The target is a Nif11 domain-containing protein from Spirochaetota.

Target sequence: MNNAKDFITKIQTDSSFRISLYEYDKKNDLFDFLKESGYSFTEIELENTLNQMLTRCQYQEIGEQLETIKIWWNMLLM

Starting antibody Fv, numbered sequentially along each chain: VH: EVQLVESGGGLVQPGGSLRLSCAASGFTFSEYGMSWVRQAPGKGLEWVANIKARRRKKYYLDSLKGRFTISRDNAKNSLYLQMNSLRAEDTAVYYCARINIELLNPLVPWGQGTLVTVSS VL: DIQMTQSPSSLSASVGDRVTITCRASQGIQMGVAWYQQKPGKAPKLLLYAASFLHSGVPSRFSGSGSGTDFTLTISSLQPEDFATYYCQQVKIYPYTFGQGTKVEIK

All structures and binding effects described here come from computation, not experiment.

## Design 1: heavy-chain G33Y + light-chain F53Y

Predicted affinity falls sharply with G33Y + F53Y. In the start, heavy-chain G33 in CDR-H1 grazes target E23, and light-chain F53 in CDR-L2 rests on target E64 and I71. The variant has no reliable pose. A tyrosine may not fit where glycine was, but the replacements cannot be judged separately.

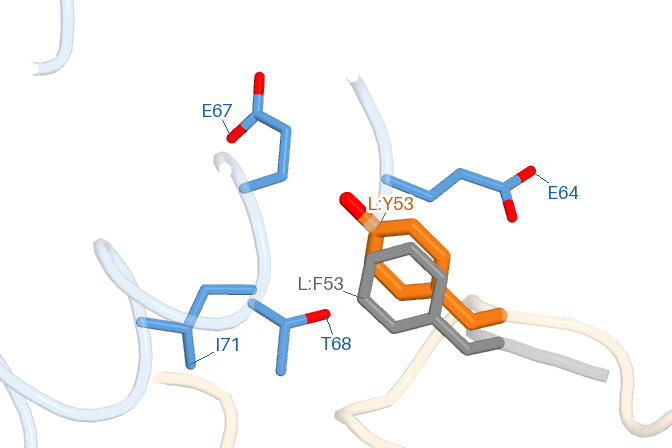
Light-chain F53Y near target E64, E67, T68 and I71, with the old side chain gray, the new one orange and target residues blue. Only one of the repeated predictions is pictured each time, with dashes for its possible hydrogen bonds; the text follows the consensus of the predictions, so the two can differ.

## Design 2: heavy-chain Y32I

Y32I leaves predicted affinity about the same. The CDR-H1 tyrosine only brushes target I19, and isoleucine makes no lasting contact, so there seems little to lose here. The start remains the running best.

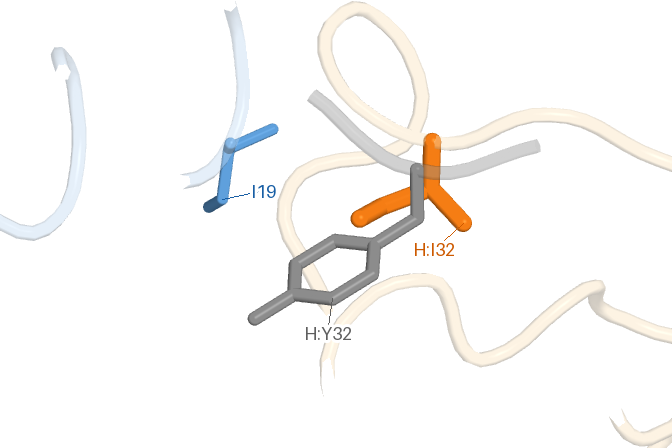
Heavy-chain Y32I beside target I19.

## Design 3: heavy-chain I101E

With I101E, predicted affinity rises, giving a new running best. In CDR-H3, isoleucine lies against target I19, Y22 and E23, while glutamate keeps only Y22.

The neighbours adjust. Heavy-chain K52 moves its hydrogen bond from the backbone of target E23 to that of Y22, and the backbone of heavy-chain R55 bonds to E23. Heavy-chain E102 trades target I19 for Y22, which heavy-chain L104 leaves. The benefit may lie in this rearrangement, since glutamate shows no salt bridge of its own.

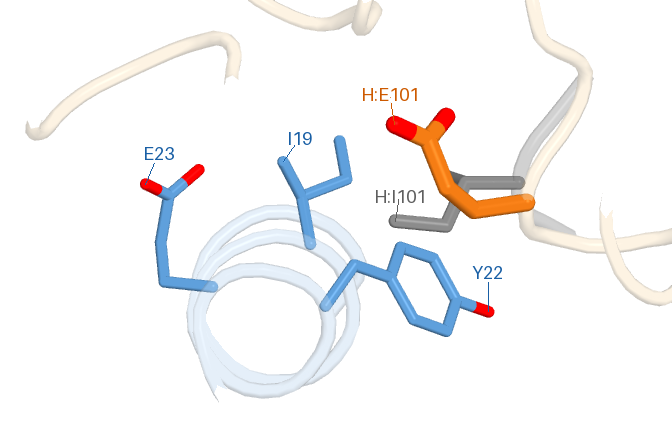
Heavy-chain I101E with target I19, Y22 and E23.

## Design 4: heavy-chain E101D + light-chain G32R

E101D + G32R brings a large fall in predicted affinity. Heavy-chain E101 had leaned on target Y22, and light-chain G32 in CDR-L1 had just reached target M75. Now no pose can be trusted. Aspartate may be too short, arginine too bulky, or both.

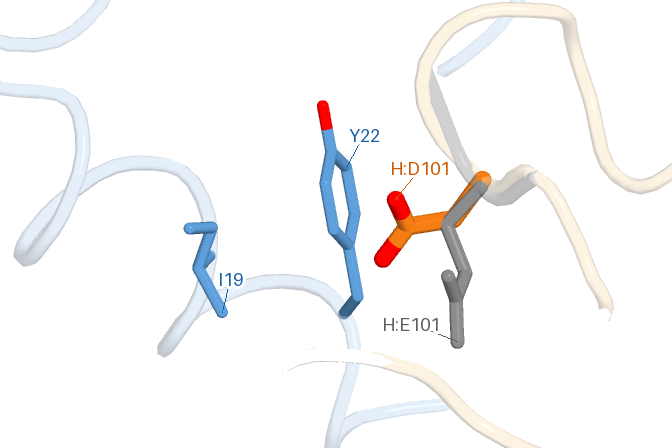
Heavy-chain E101D laid onto the earlier design's pose, with target I19 and Y22.

## Design 5: heavy-chain A53N + R54K

Predicted affinity falls with A53N + R54K. In the running best, these CDR-H2 residues hydrogen-bond to target E23 through their backbones. N53 only skims target I19 and E23, and K54 touches E23 without the bond. Light-chain Q30 gains contact with target M75, but that apparently cannot offset the looser hold on E23.

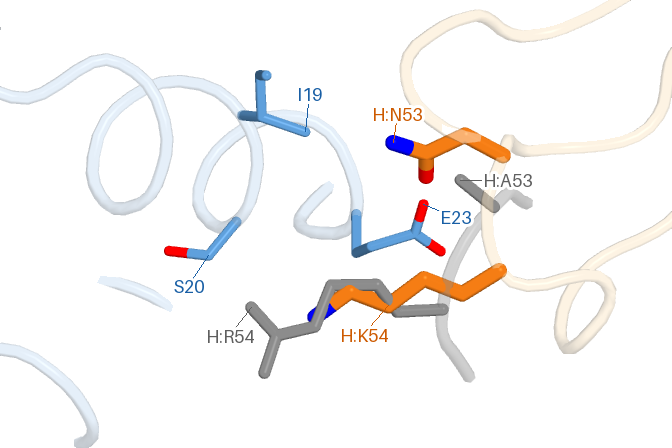
Heavy-chain A53N and R54K near target I19, S20 and E23.

## Design 6: heavy-chain E31D + R54L

E31D + R54L raises predicted affinity and becomes the running best. Heavy-chain D31 sits against target I19, as glutamate did. L54 preserves arginine's contact and backbone hydrogen bond with target E23 and also covers I19 and S20, while light-chain Q30 picks up target M75. Leucine's nonpolar side chain is a natural partner for I19 and a plausible source of the gain, though it is not tested alone.

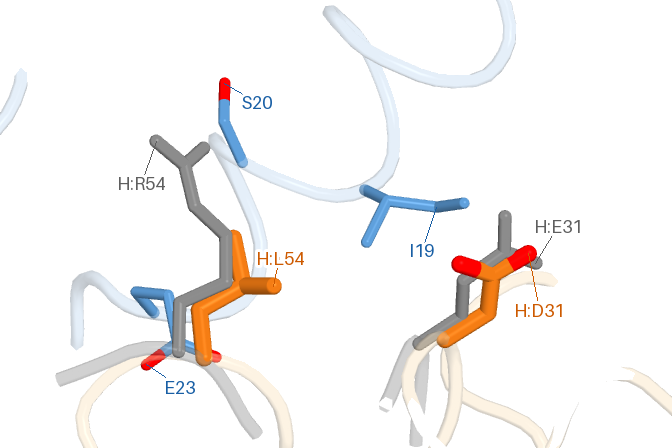
Heavy-chain E31D and R54L with target I19, S20 and E23.

## Design 7: heavy-chain L54P + light-chain G32Y

For L54P + G32Y, predicted affinity falls steeply. No dependable pose replaces the one in which heavy-chain L54 covers target I19, S20 and E23. Proline lacks a backbone NH to donate a hydrogen bond, and tyrosine may crowd the spot where light-chain G32 approaches target M75.

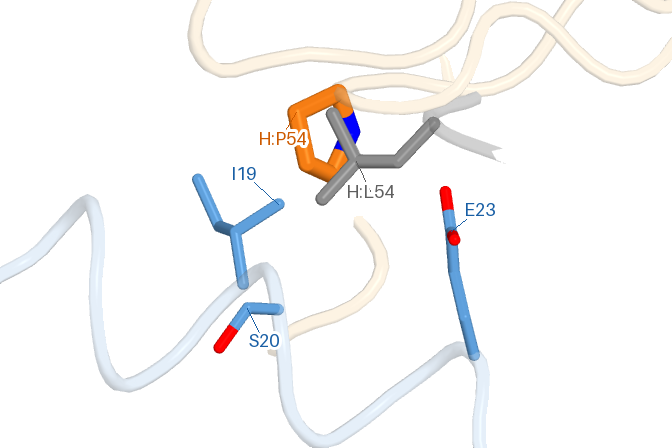
Heavy-chain L54P near target I19, S20 and E23.

## Design 8: heavy-chain D31L + light-chain G32F

D31L + G32F also sends predicted affinity far down. The contact of heavy-chain D31 with target I19 and the faint one of light-chain G32 with target M75 give way to an uncertain pose. Arginine, tyrosine and phenylalanine at light-chain 32 have all accompanied this result. That suggests a lack of room, although each came with another replacement.

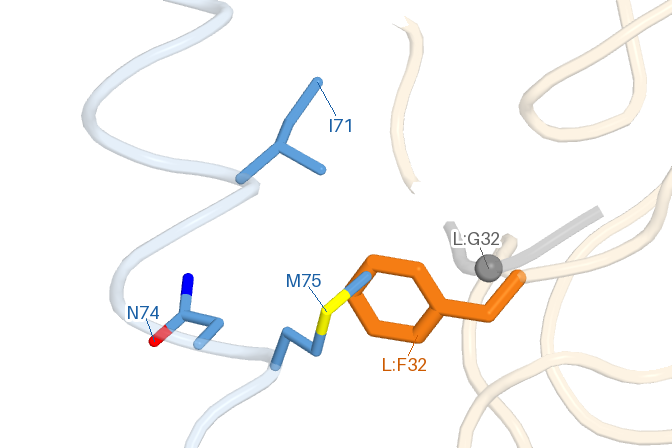
Light-chain G32F beside target I71, N74 and M75.

## Design 9: heavy-chain L54P + light-chain Q30F

Predicted affinity falls with L54P + Q30F. Heavy-chain P54 still touches target E23 but gives up I19, S20 and the backbone hydrogen bond. Light-chain F30 spreads over target I71, N74 and M75, at the cost of glutamine's bond to the N74 backbone.

Heavy-chain R55 swaps a hydrogen bond to target Y24 for packing and a salt bridge with E23, and heavy-chain K52 loses its salt bridge to target D25. Extra ring contact seems not to repay these losses. A pose does survive with proline, which casts more suspicion on G32Y in design 7.

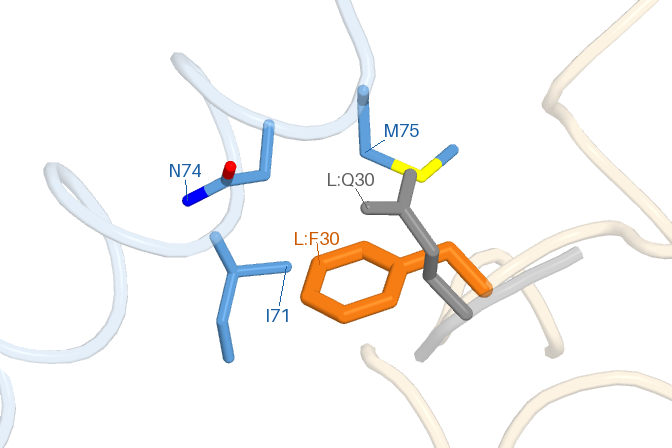
Light-chain Q30F with target I71, N74 and M75.

## Design 10: heavy-chain A53F + E101L

A53F + E101L makes predicted affinity fall a long way. Heavy-chain F53 keeps alanine's backbone bond to target E23 and adds packing on I19 and E23, while L101 stays on target Y22. However, heavy-chain D31 and L54 lose I19, and R55 loses its backbone bond to E23. The ring may displace its neighbours, and removing the glutamate may add to the cost.

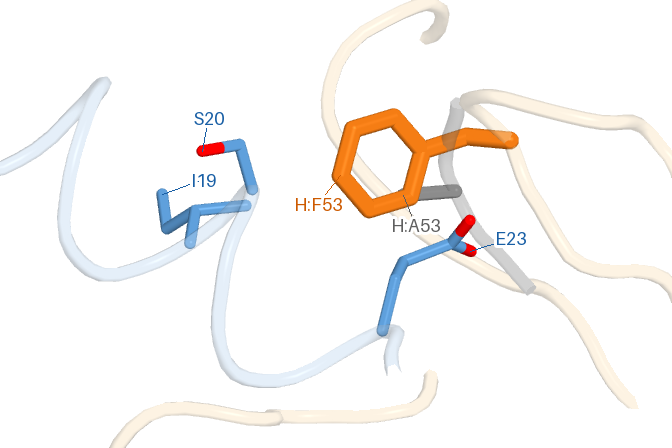
Heavy-chain A53F near target I19, S20 and E23.

## Design 11: heavy-chain E102Q + light-chain M31K

Predicted affinity rises with E102Q + M31K, the new running best. Heavy-chain Q102 stays against target R18 but lacks glutamate's salt bridge to it and the contact with Y22. Light-chain K31 rests on target I71, as methionine did. Heavy-chain R55 gains packing on target E23, and light-chain F53 leaves I71.

These contacts do not readily explain the gain. Both replacements make the binder more positive, which may suit a target surface rich in acidic residues.

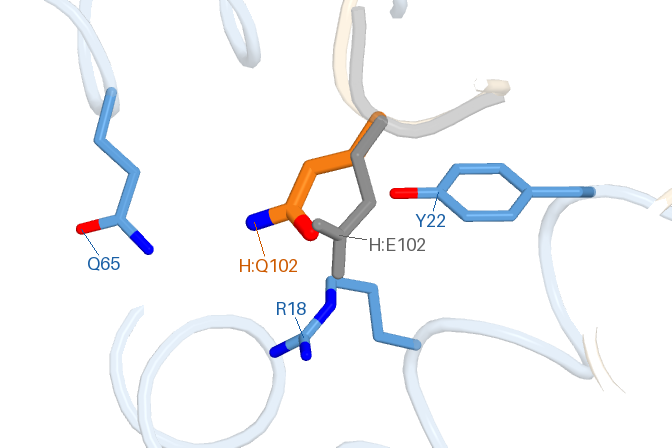
Heavy-chain E102Q with target R18, Y22 and Q65.

## Design 12: heavy-chain E101H

E101H lowers predicted affinity. Histidine lies on target Y22 just as glutamate does, but heavy-chain R55 no longer packs against target E23. Touching Y22 is evidently not the whole job, and glutamate may help position the nearby loops.

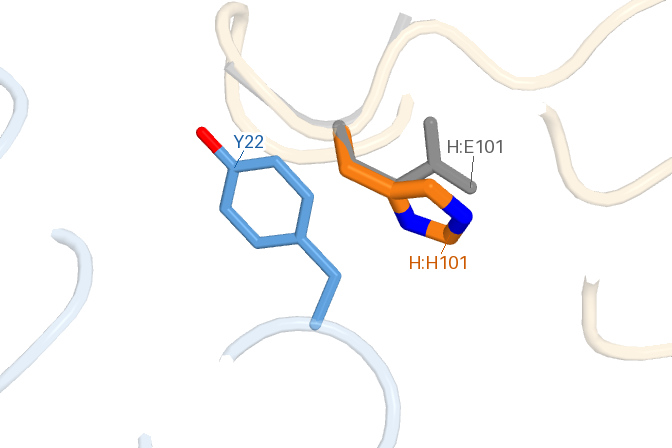
Heavy-chain E101H beside target Y22.

## Design 13: heavy-chain L103K + light-chain K92F

With L103K + K92F, predicted affinity rises, and both replacements enter the running best. Heavy-chain 103 only grazes target T68 before and after. In CDR-L3, lysine touches target M75, while phenylalanine reaches L77 too. Light-chain I93 also settles on L77, and heavy-chain Y59 on target D25. An aromatic ring suits the hydrophobic M75 and L77, though the added charge of heavy-chain K103 could contribute.

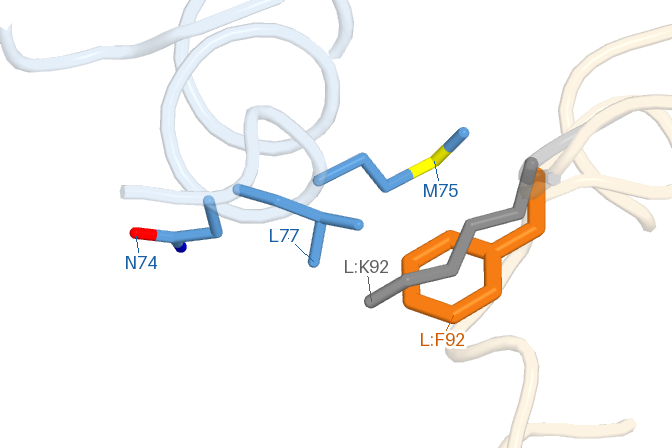
Light-chain K92F with target N74, M75 and L77.

## Design 14: heavy-chain E101W + L104G

Predicted affinity falls heavily for E101W + L104G. Heavy-chain W101 extends from target Y22 to R18 and I19. But L104 had nestled against target T68, I71 and W72, and glycine hardly reaches T68.

Hydrogen bonds form from the heavy-chain Q102 backbone to target T68 and from light-chain Y49 to target E64. Meanwhile, heavy-chain L54 loses target S20, and light-chain Q30 loses M75 and its bond to N74. Emptying the leucine's hydrophobic site is a likely cost, though tryptophan may share the blame.

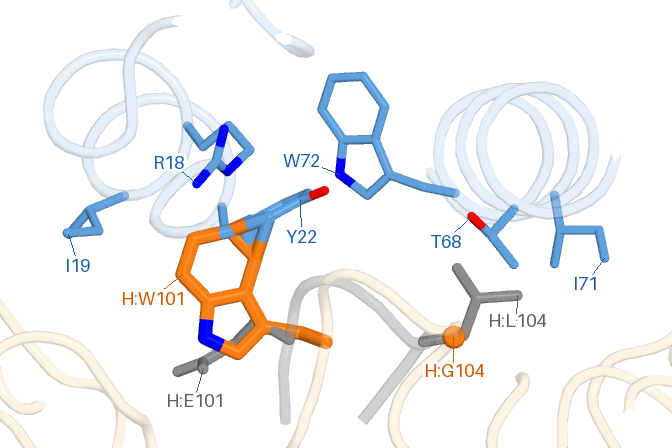
Heavy-chain E101W and L104G with target R18, I19, Y22, T68, I71 and W72.

## Design 15: heavy-chain L54D + light-chain F53M

L54D + F53M produces a large fall in predicted affinity. Heavy-chain D54 loses leucine's contacts with target I19 and S20 and its backbone bond to E23, and puts a negative charge beside that glutamate. Heavy-chain K57 gains a bond to the E23 backbone, but R55 loses its bond to E23 and Y59 its packing on target D25. Light-chain M53 keeps phenylalanine's contacts with target E64 and E67, so repulsion at heavy-chain 54 is the likelier cause.

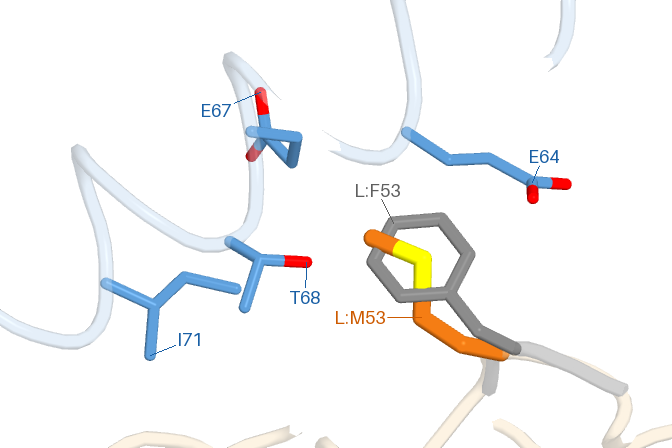
Light-chain F53M near target E64, E67, T68 and I71.

## Design 16: heavy-chain E101V

With E101V, predicted affinity falls. Valine maintains the contact with target Y22, and the only loss is the packing of heavy-chain Y59 on target D25. The contacts explain little, but glutamate has now outperformed isoleucine, histidine and valine in single replacements.

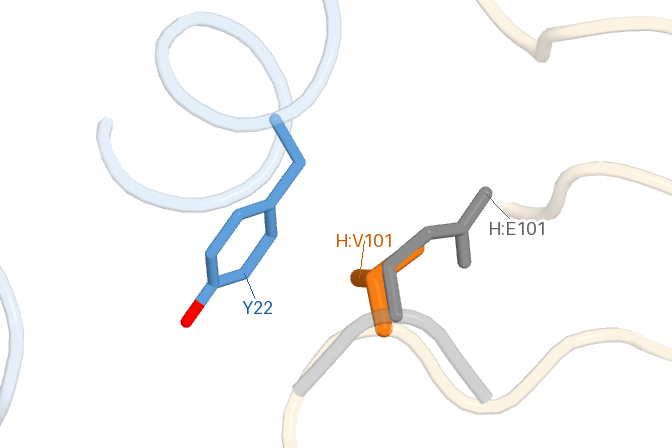
Heavy-chain E101V beside target Y22.

## What this target wants

The overall best is design 13, with a confidently modelled interface and predicted affinity far above the start. It carries heavy-chain E31D + R54L + I101E + E102Q + L103K and light-chain M31K + K92F.

Final sequence: VH: EVQLVESGGGLVQPGGSLRLSCAASGFTFSDYGMSWVRQAPGKGLEWVANIKALRRKKYYLDSLKGRFTISRDNAKNSLYLQMNSLRAEDTAVYYCARINEQKLNPLVPWGQGTLVTVSS VL: DIQMTQSPSSLSASVGDRVTITCRASQGIQKGVAWYQQKPGKAPKLLLYAASFLHSGVPSRFSGSGSGTDFTLTISSLQPEDFATYYCQQVFIYPYTFGQGTKVEIK

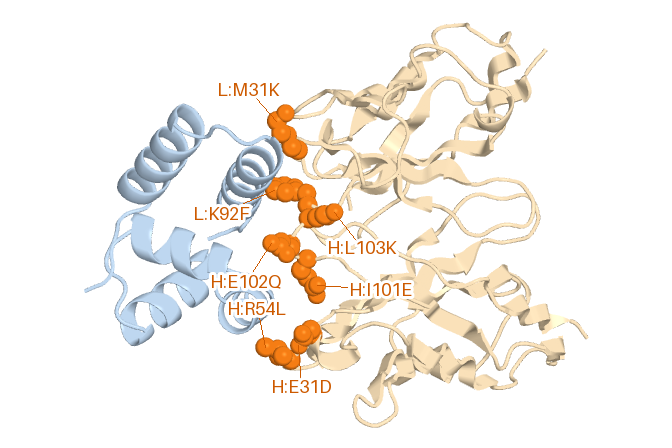
The whole final complex, with the target pale blue, the binder pale orange and side chains that differ from the start as orange spheres.

The predictions favor a CDR-H2 loop that holds target E23 through the backbones of heavy-chain A53, L54 and R55, with a small side chain at 53 and leucine at 54 covering target I19 and S20. Heavy-chain K52, K57 and Y59 meet target D25 with positive charges and a hydrogen bond. In CDR-H3, the preference is for glutamate at 101 against target Y22 and a hydrophobic side chain at 104 against T68, I71 and W72. A salt bridge from heavy-chain 102 to target R18 appears dispensable.

On the light chain, the favored arrangement has Q30 bonding to the backbone of target N74, K31 on I71, F53 on E64 and E67, and hydrophobic F92 and I93 over the M75 and L77 patch.

The predictions argue against an acid or proline at heavy-chain 54, bulk at heavy-chain 53, and removing the side chain at heavy-chain 104. They also discourage large replacements for the glycines at light-chain 32 and, more tentatively, heavy-chain 33. All of these warnings come from paired replacements, so each remains an inference.